# A helical minibinder against a C-type lysozyme inhibitor domain

The starting design is a 64-residue minibinder that lays two helices against a C-type lysozyme inhibitor domain-containing protein from Sphingomonadaceae. All structures and binding effects here are computed, not measured.

Target sequence: MKKQLLIALVAAPMIAACQQSEPEVVEQYDPMEEELANAAPVDINMVPMAVGSDDYRCKGSNLLLRVDFIRTGDQMTARVTPAGGDGATLTETSPGVYTSEGNTLNGTPQSDTVTFNGASCTR

Starting binder: SEELRRIRRMLDSARDVYGRFVRDNDGREPEQLPGGTEGERETYALKYQLRILERQFREEAAAQ

Predicted complex (target, then binder):
């Protein structure tokens, strides 16, 4: 039996005169905006750049694999995304060898065939 | 201006990489707070960097 909350709303009958639909007002706390107010400039040498991207099809499994090769400064990474799965970022540990926990990719941005976890994948 | 053009190239690069990460997350933008999968956290960090670069571009353009 609660009637107290009825008061809070009745004071603002949104009349037909206020028919104009302003661009929706989405007032949300945005912690990123607070951080940005004092953020230092980005080091341009640490801006990531995609240097190769393609879809490969793996033999045996027929897995479709998207590989994005990304350079950030002097570091190369490969973002590997299986169809229907989550992407994983692998770090180049030696030329043409990208690893993370549980995954290995062999190849370069120029390769027509890469090896992913032992499987040959071709674009 | 050479500096403005340089910042623009970095901004374009950051936007491109961010778009690829969002695409890999089924087109979903990251939450306002860092969290979720490793991929979502990486995507959030890229968004933060992108927002700073956008500010740098605006400041450089205003200084022209």
């Amino acid at each position: 039996m609660k009637k107290q909350l009825l008061i809070a709303l009745v004071a603002a009958p949104m009349i037909a005169a206020c028919q104009q639909s302003e661009p929706e007002v989405v007032e949300q706390y945005d912690p990123m905006e607070e951080e940005l107010a004092n953020a230092a400039p980005v080091d341009i040498n640490m801006v990531p750049m995609a240097v190769g991207s393609d879809d490969y099809r793996c033999k045996g499994s027929n897995l479709l694999l998207r590989v994005d090769f990304i350079r950030t400064g002097d570091q190369m990474t490969a973002r590997v995304t299986p169809a229907g799965g989550d992407g994983a970022t692998l770090t180049e540990t030696s030329p043409g060898v990208y690893t993370s926990e549980g995954n290995t990719l062999n190849g370069t941005p120029q390769s027509d065939t890469v090896t992913f976890n032992g499987a040959s994948c071709t674009r | 201006s050479e500096e403005l053009r340089r910042i623009r190239r970095m901004l374009d690069s950051a936007r491109d990489v961010y778009g690829r990460f969002v695409r890999d997350n089924d087109g979903r933008e990251p939450e306002q707070l860092p969290g979720g999968t490793e991929g979502e956290r990486e995507t959030y960090a890229l968004k933060y960097q992108l927002r700073i670069l956008e500010r740098q571009f605006r400041e450089e353009a205003a200084a022209q």

Binder helix 1 runs from a target loop bearing I44, V47 and P48 onto strands that present R66, D68 and R79. Helix 2 passes from those strands along the same loop to a target helix containing M32 and L36. Each variant is made from the running best, initially this design, and compared with it.

## Along the target loop

The Q56Y variant is predicted to be strongly detrimental. Binder Q56, late in helix 2, rests against target P41 and V42 and hydrogen-bonds to the V42 backbone. Tyrosine probably cannot reproduce the geometry of that amide bond, but the variant cannot be placed reliably, so its contacts are unknown.

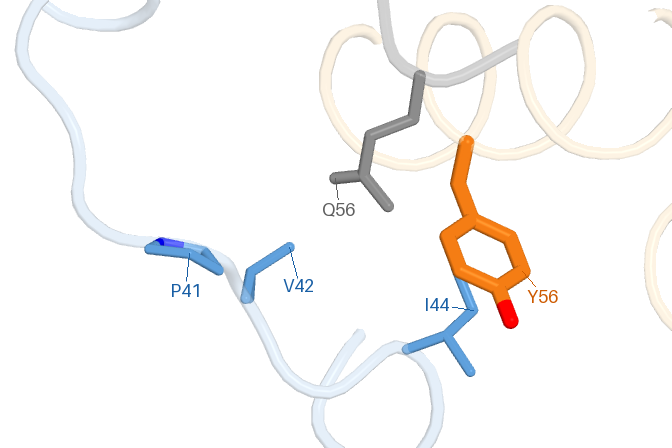
Q56Y beside target P41, V42 and I44, with the old side chain in gray, the new one in orange and target residues in blue. The close-ups each come from a single predicted structure, whose polar contacts are dashed; only those that persist from model to model count as bonds in the text.

If the binder acquires R20G/Q49I, the complex is expected to be far less stable. Glycine in helix 1 gives up the arginine's salt bridge to target D68, hydrogen bond to S53 and contact with A50. In helix 2, isoleucine still meets target V42 but lacks the glutamine's bond to the M46 backbone. Either mutation could account for much of the damage.

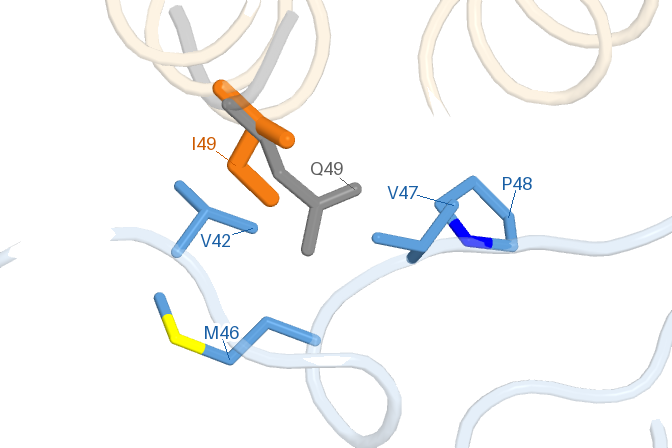
Q49I with target V42, M46, V47 and P48.

The L46I variant is modelled to bind about as tightly as the running best, and is not kept. This helix 2 position loses touch with target P48, while binder R6 and L53 part from target I44 and V47, respectively. These particular contacts appear to be dispensable.

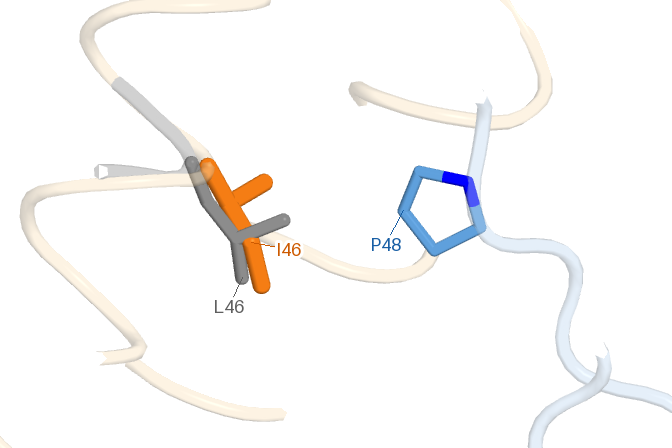
L46I near target P48.

The predicted affinity with L53F trails far behind that of the running best. Binder L53, in helix 2, lies against target V42 and V47, whereas phenylalanine meets I44 and V47. In helix 1, S13 loses its bond to the target P48 backbone, and R6 and M10 each lose a loop contact. The larger ring seems to disturb how the loop sits across both helices.

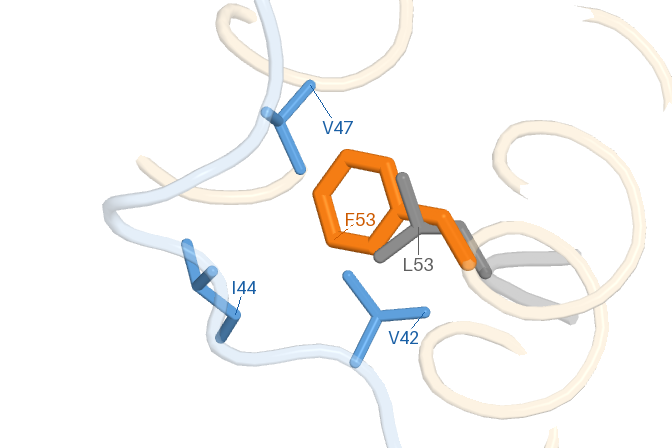
L53F among target V42, I44 and V47.

For L53K, the computed effect is severely detrimental. No trustworthy arrangement of the complex emerges. A plausible cause is the cost of burying a charge where leucine meets two target valines.

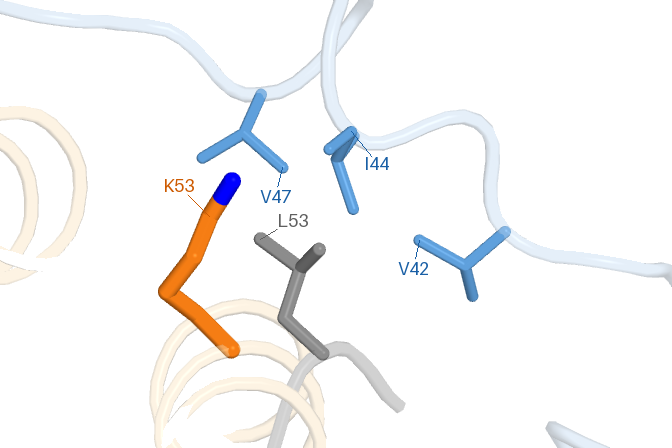
L53K with target V42, I44 and V47.

## The flanks of the loop and the target helix

With F21Q, the complex is predicted to be less stable. The ring of binder F21, in helix 1, covers target I70 and R79, while glutamine only grazes R79. Arginine offers a flat head and a hydrocarbon stem as well as a charge, which may explain why an aromatic neighbor suits it.

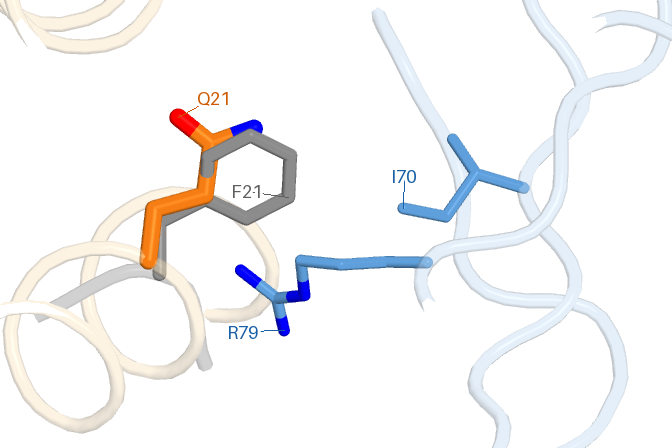
F21Q opposite target I70 and R79.

The M10A variant is modelled to bind more tightly and becomes the running best. Alanine in helix 1 reaches the same target residues as methionine, I44 and V47, and binder T37 gains a distant contact with target D86. A methyl group may let the loop settle more comfortably, and alanine also favors helix formation.

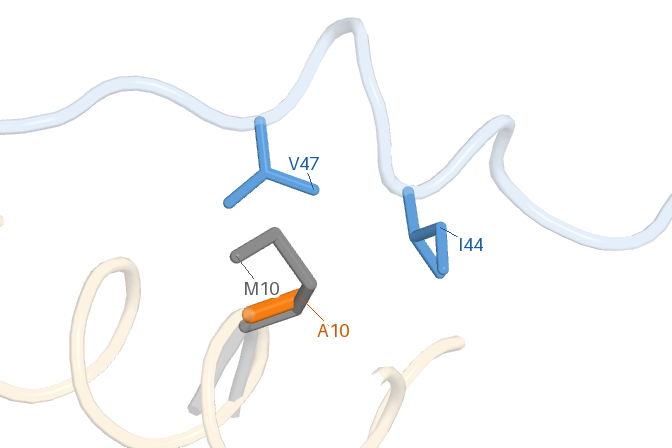
M10A against target I44 and V47.

The computed affinity with Y48T roughly equals that of the running best. Binder Y48, in helix 2, spreads over target M32, E35 and L36 and bonds to the E35 backbone. Threonine merely brushes M32 and L36, so the ring seems less important than its broad footprint suggests. The mutation is not carried forward.

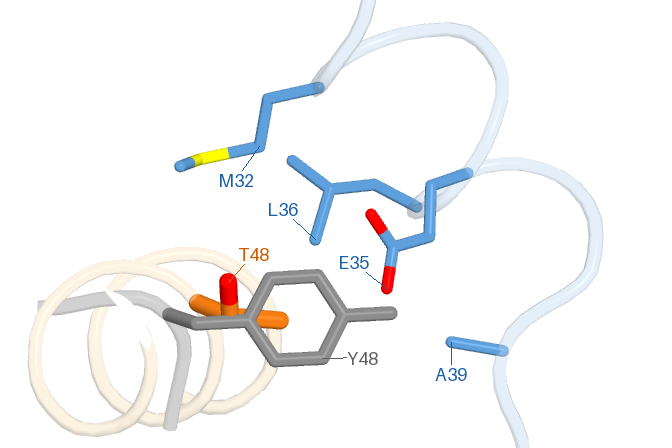
Y48T beside target M32, E35, L36 and A39.

A10L is predicted to be detrimental. Leucine touches target I44 and V47 just as alanine does, but binder D24 loses its salt bridge to target R66, and binder T37 leaves target D86. Since alanine outperforms both leucine and methionine, the likeliest reading is that this position has little room.

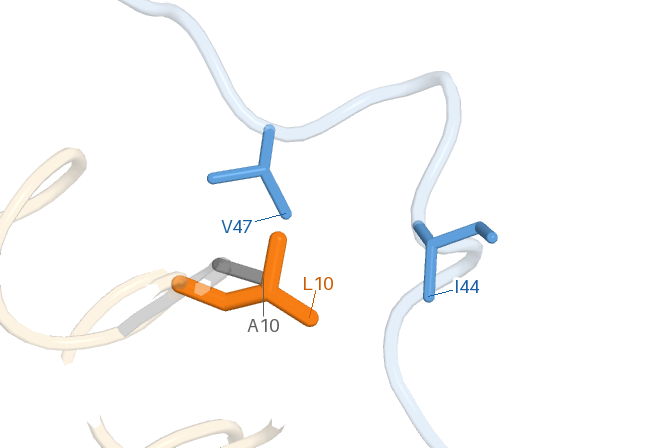
A10L against target I44 and V47.

Given G39N/Y48L, the complex is expected to be more stable, and the pair joins M10A in the running best. Early in helix 2, glycine's backbone bonds to target R79 and D86 give way to a bond from asparagine to R79. Leucine retains the tyrosine's contacts with target M32, E35 and L36, without the hydrogen bond. Binder R28 also gains a salt bridge to target D86. Neither mutation is tested alone, so the credit belongs to the pair.

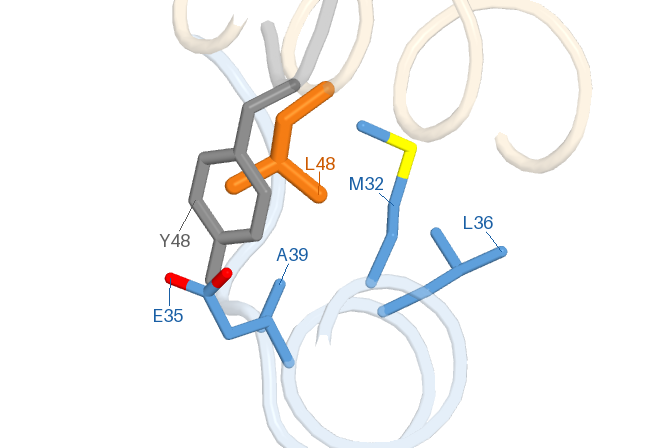
Y48L with target M32, E35, L36 and A39.

## The target strands and the adjoining loop

The N25Y variant is modelled to bind less tightly than the running best. Binder N25, late in helix 1, only skims target R79 and G87, and tyrosine finds no lasting contact. The salt bridge from binder R28 to target D86 disappears, suggesting that the ring unsettles its neighbors.

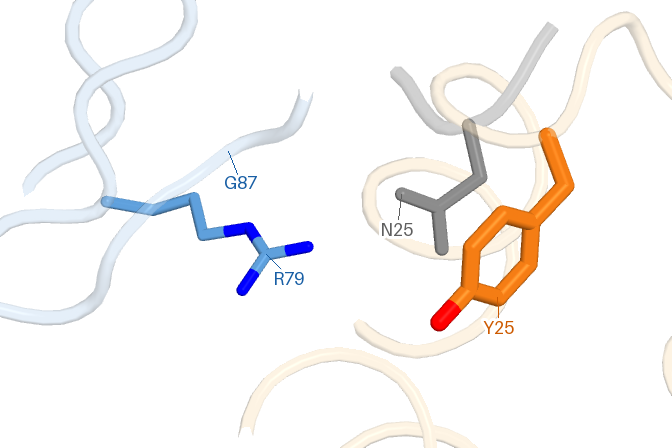
N25Y near target R79 and G87.

The predicted affinity with V17G falls far below that of the running best. Valine in helix 1 sits on target P48 and M49, and glycine holds neither. Binder S13 and R20 also lose their hydrogen bonds to target P48 and S53, respectively. Valine appears to seat this whole stretch, although glycine's tendency to loosen helices may contribute.

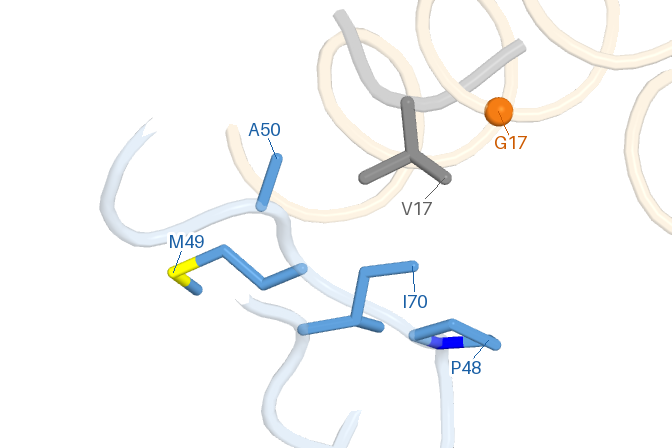
V17G with target P48, M49, A50 and I70.

D24S is computed to be beneficial and enters the running best. The helix 1 aspartate forms a salt bridge with target R66 and a hydrogen bond with T81, but lies close to the negative D68. Serine stays against T81, bonds to target R79 and makes a backbone-to-backbone bond with target G87. Relief of repulsion and the new bonds probably outweigh the lost interactions.

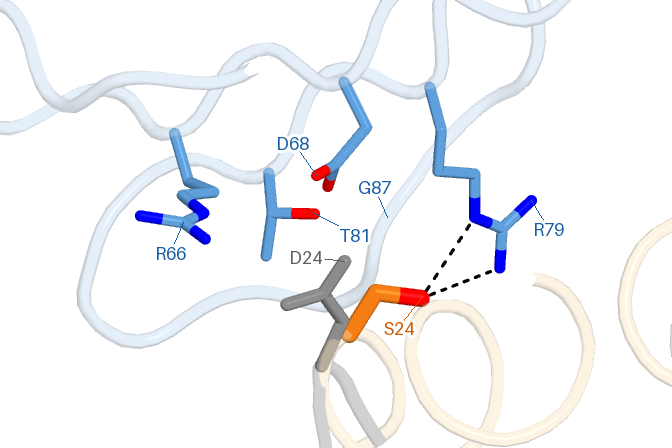
D24S among target R66, D68, R79, T81 and G87.

If the binder takes on Q49R, the complex is predicted to be about as stable as before. In the running best, binder Q49 touches target V42 but no longer bonds to the M46 backbone. Arginine does both, with no evident benefit, and glutamine stays.

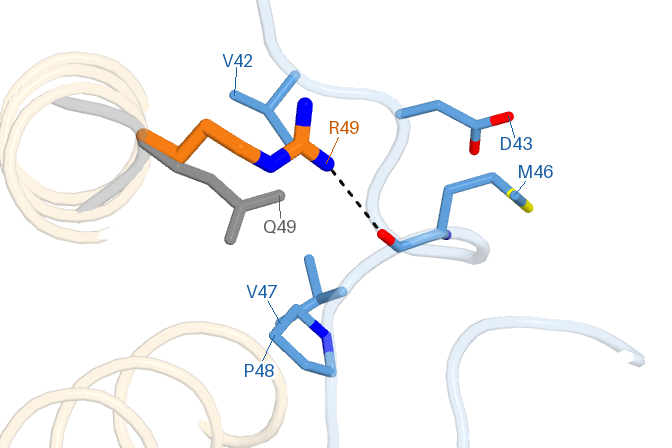
Q49R beside target V42, D43, M46, V47 and P48.

The F21D/S24N variant is modelled to bind far less tightly than the running best. Aspartate replaces the ring's contact with target R79 by a salt bridge. Asparagine bonds to target D68 in place of R79 and G87, and binder N25 loses its own bond to R79. The result agrees with the cost of removing the ring in F21Q, although the two mutations cannot be separated here.

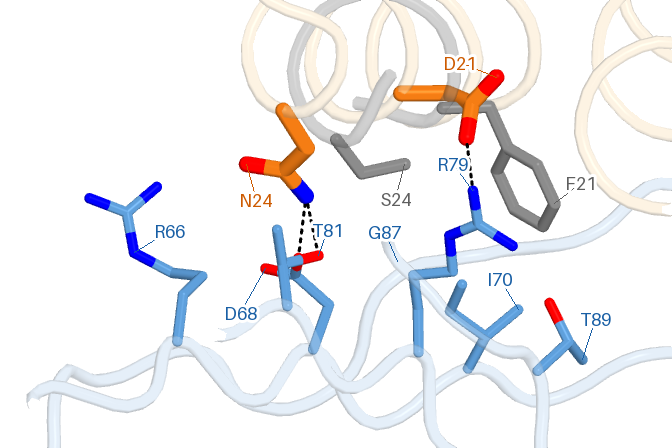
F21D/S24N with target R66, D68, I70, R79, T81, G87 and T89.

## Across the footprint, from target helix to strands

The expected affinity with Y44I is close to that of the running best, which stays unchanged. Binder Y44, in helix 2, leans on target M32 and hydrogen-bonds to E35, whereas isoleucine scarcely reaches M32. The tyrosine's contacts appear to add little.

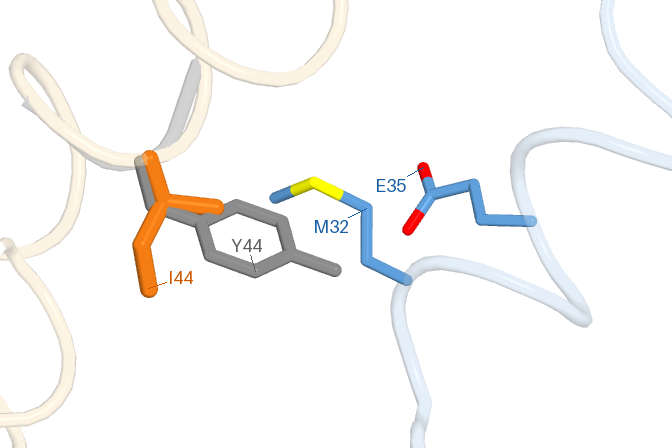
Y44I near target M32 and E35.

S13A is predicted to be of little consequence and is not retained. Removing the hydroxyl in helix 1 ends the bond to the target P48 backbone, but alanine meets target M49, and binder V17 reaches target A50. The added nonpolar contact may offset the lost bond.

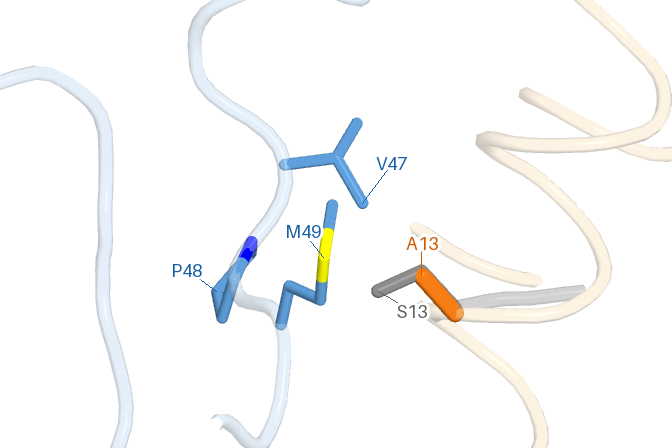
S13A beside target V47, P48 and M49.

With E42V/Q49F, both in helix 2, the complex is expected to be less stable. Valine forfeits the glutamate's salt bridge to target R79 and hydrogen bond to T89. Phenylalanine extends the glutamine's contact with target V42 to V47 and P48, while binder R51 loses a salt bridge to target D30. Lost polar interactions may outweigh the extra packing, but neither mutation can be blamed individually.

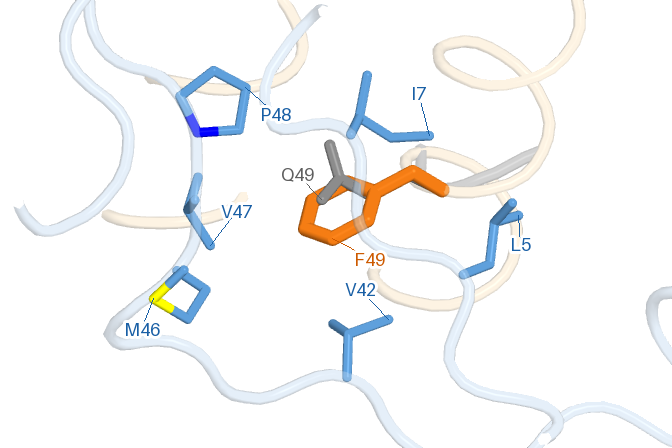
Q49F, with the old binder laid onto the new pose, among target L5, I7, V42, M46, V47 and P48.

The Y44R variant is modelled to bind about as tightly as the running best, and is not adopted. Arginine remains against target M32 and replaces the hydrogen bond to E35 with a salt bridge. Tyrosine, isoleucine and arginine fare alike, which suggests a permissive position.

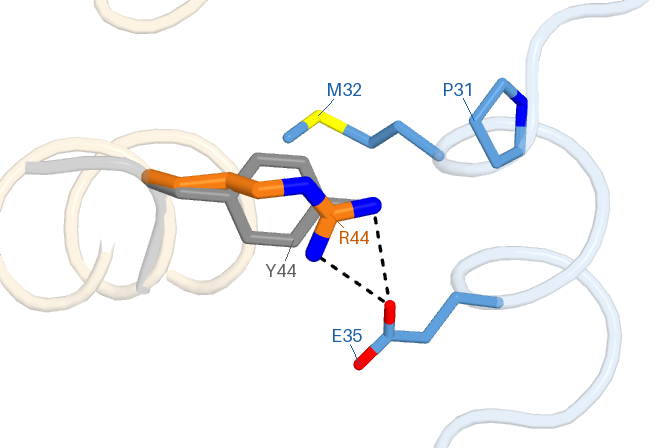
Y44R with target P31, M32 and E35.

## The interface as a whole

The best design overall carries M10A/D24S/G39N/Y48L. It is predicted to bind far better than the start, and its interface is modelled with confidence.

Final binder: SEELRRIRRALDSARDVYGRFVRSNDGREPEQLPGGTENERETYALKLQLRILERQFREEAAAQ

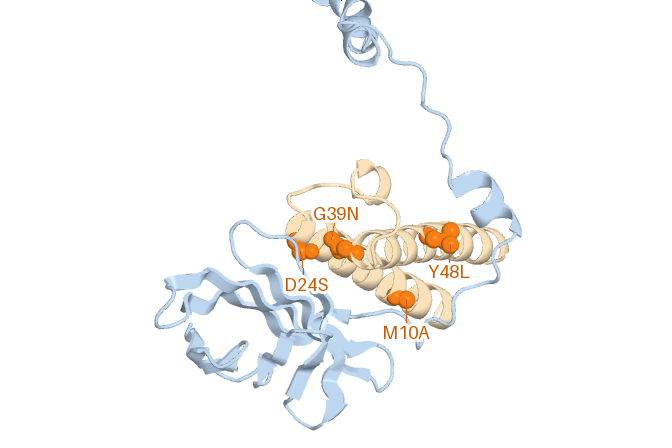
The final complex, with the target in pale blue, the binder in pale orange and side chains that differ from the start as orange spheres.

Along the target loop from P41 to P48, the predictions favor closely fitted binder side chains: a small alanine at 10, valine at 17, leucine at 53, and glutamine at 56 to bond with the target backbone. They disfavor bulk at 10, glycine at 17, phenylalanine or lysine at 53, and tyrosine at 56.

Around target R79, they favor an aromatic ring at binder position 21, a small neutral serine over aspartate at 24, and asparagine over tyrosine at 25. The salt bridges from binder R20 to target D68 and from binder E42 to target R79 look worth keeping, as do binder N39 and L48 together, although the evidence for each comes from paired mutations.

Binder positions 13, 44, 46, 48 and 49 tolerate the single mutations tried. An added salt bridge or hydrogen bond is no guarantee of improvement. Overall, the predictions favor a binder that cradles the nonpolar loop without crowding it, surrounds target R79 with a ring and polar partners, and keeps negative charge away from target D68.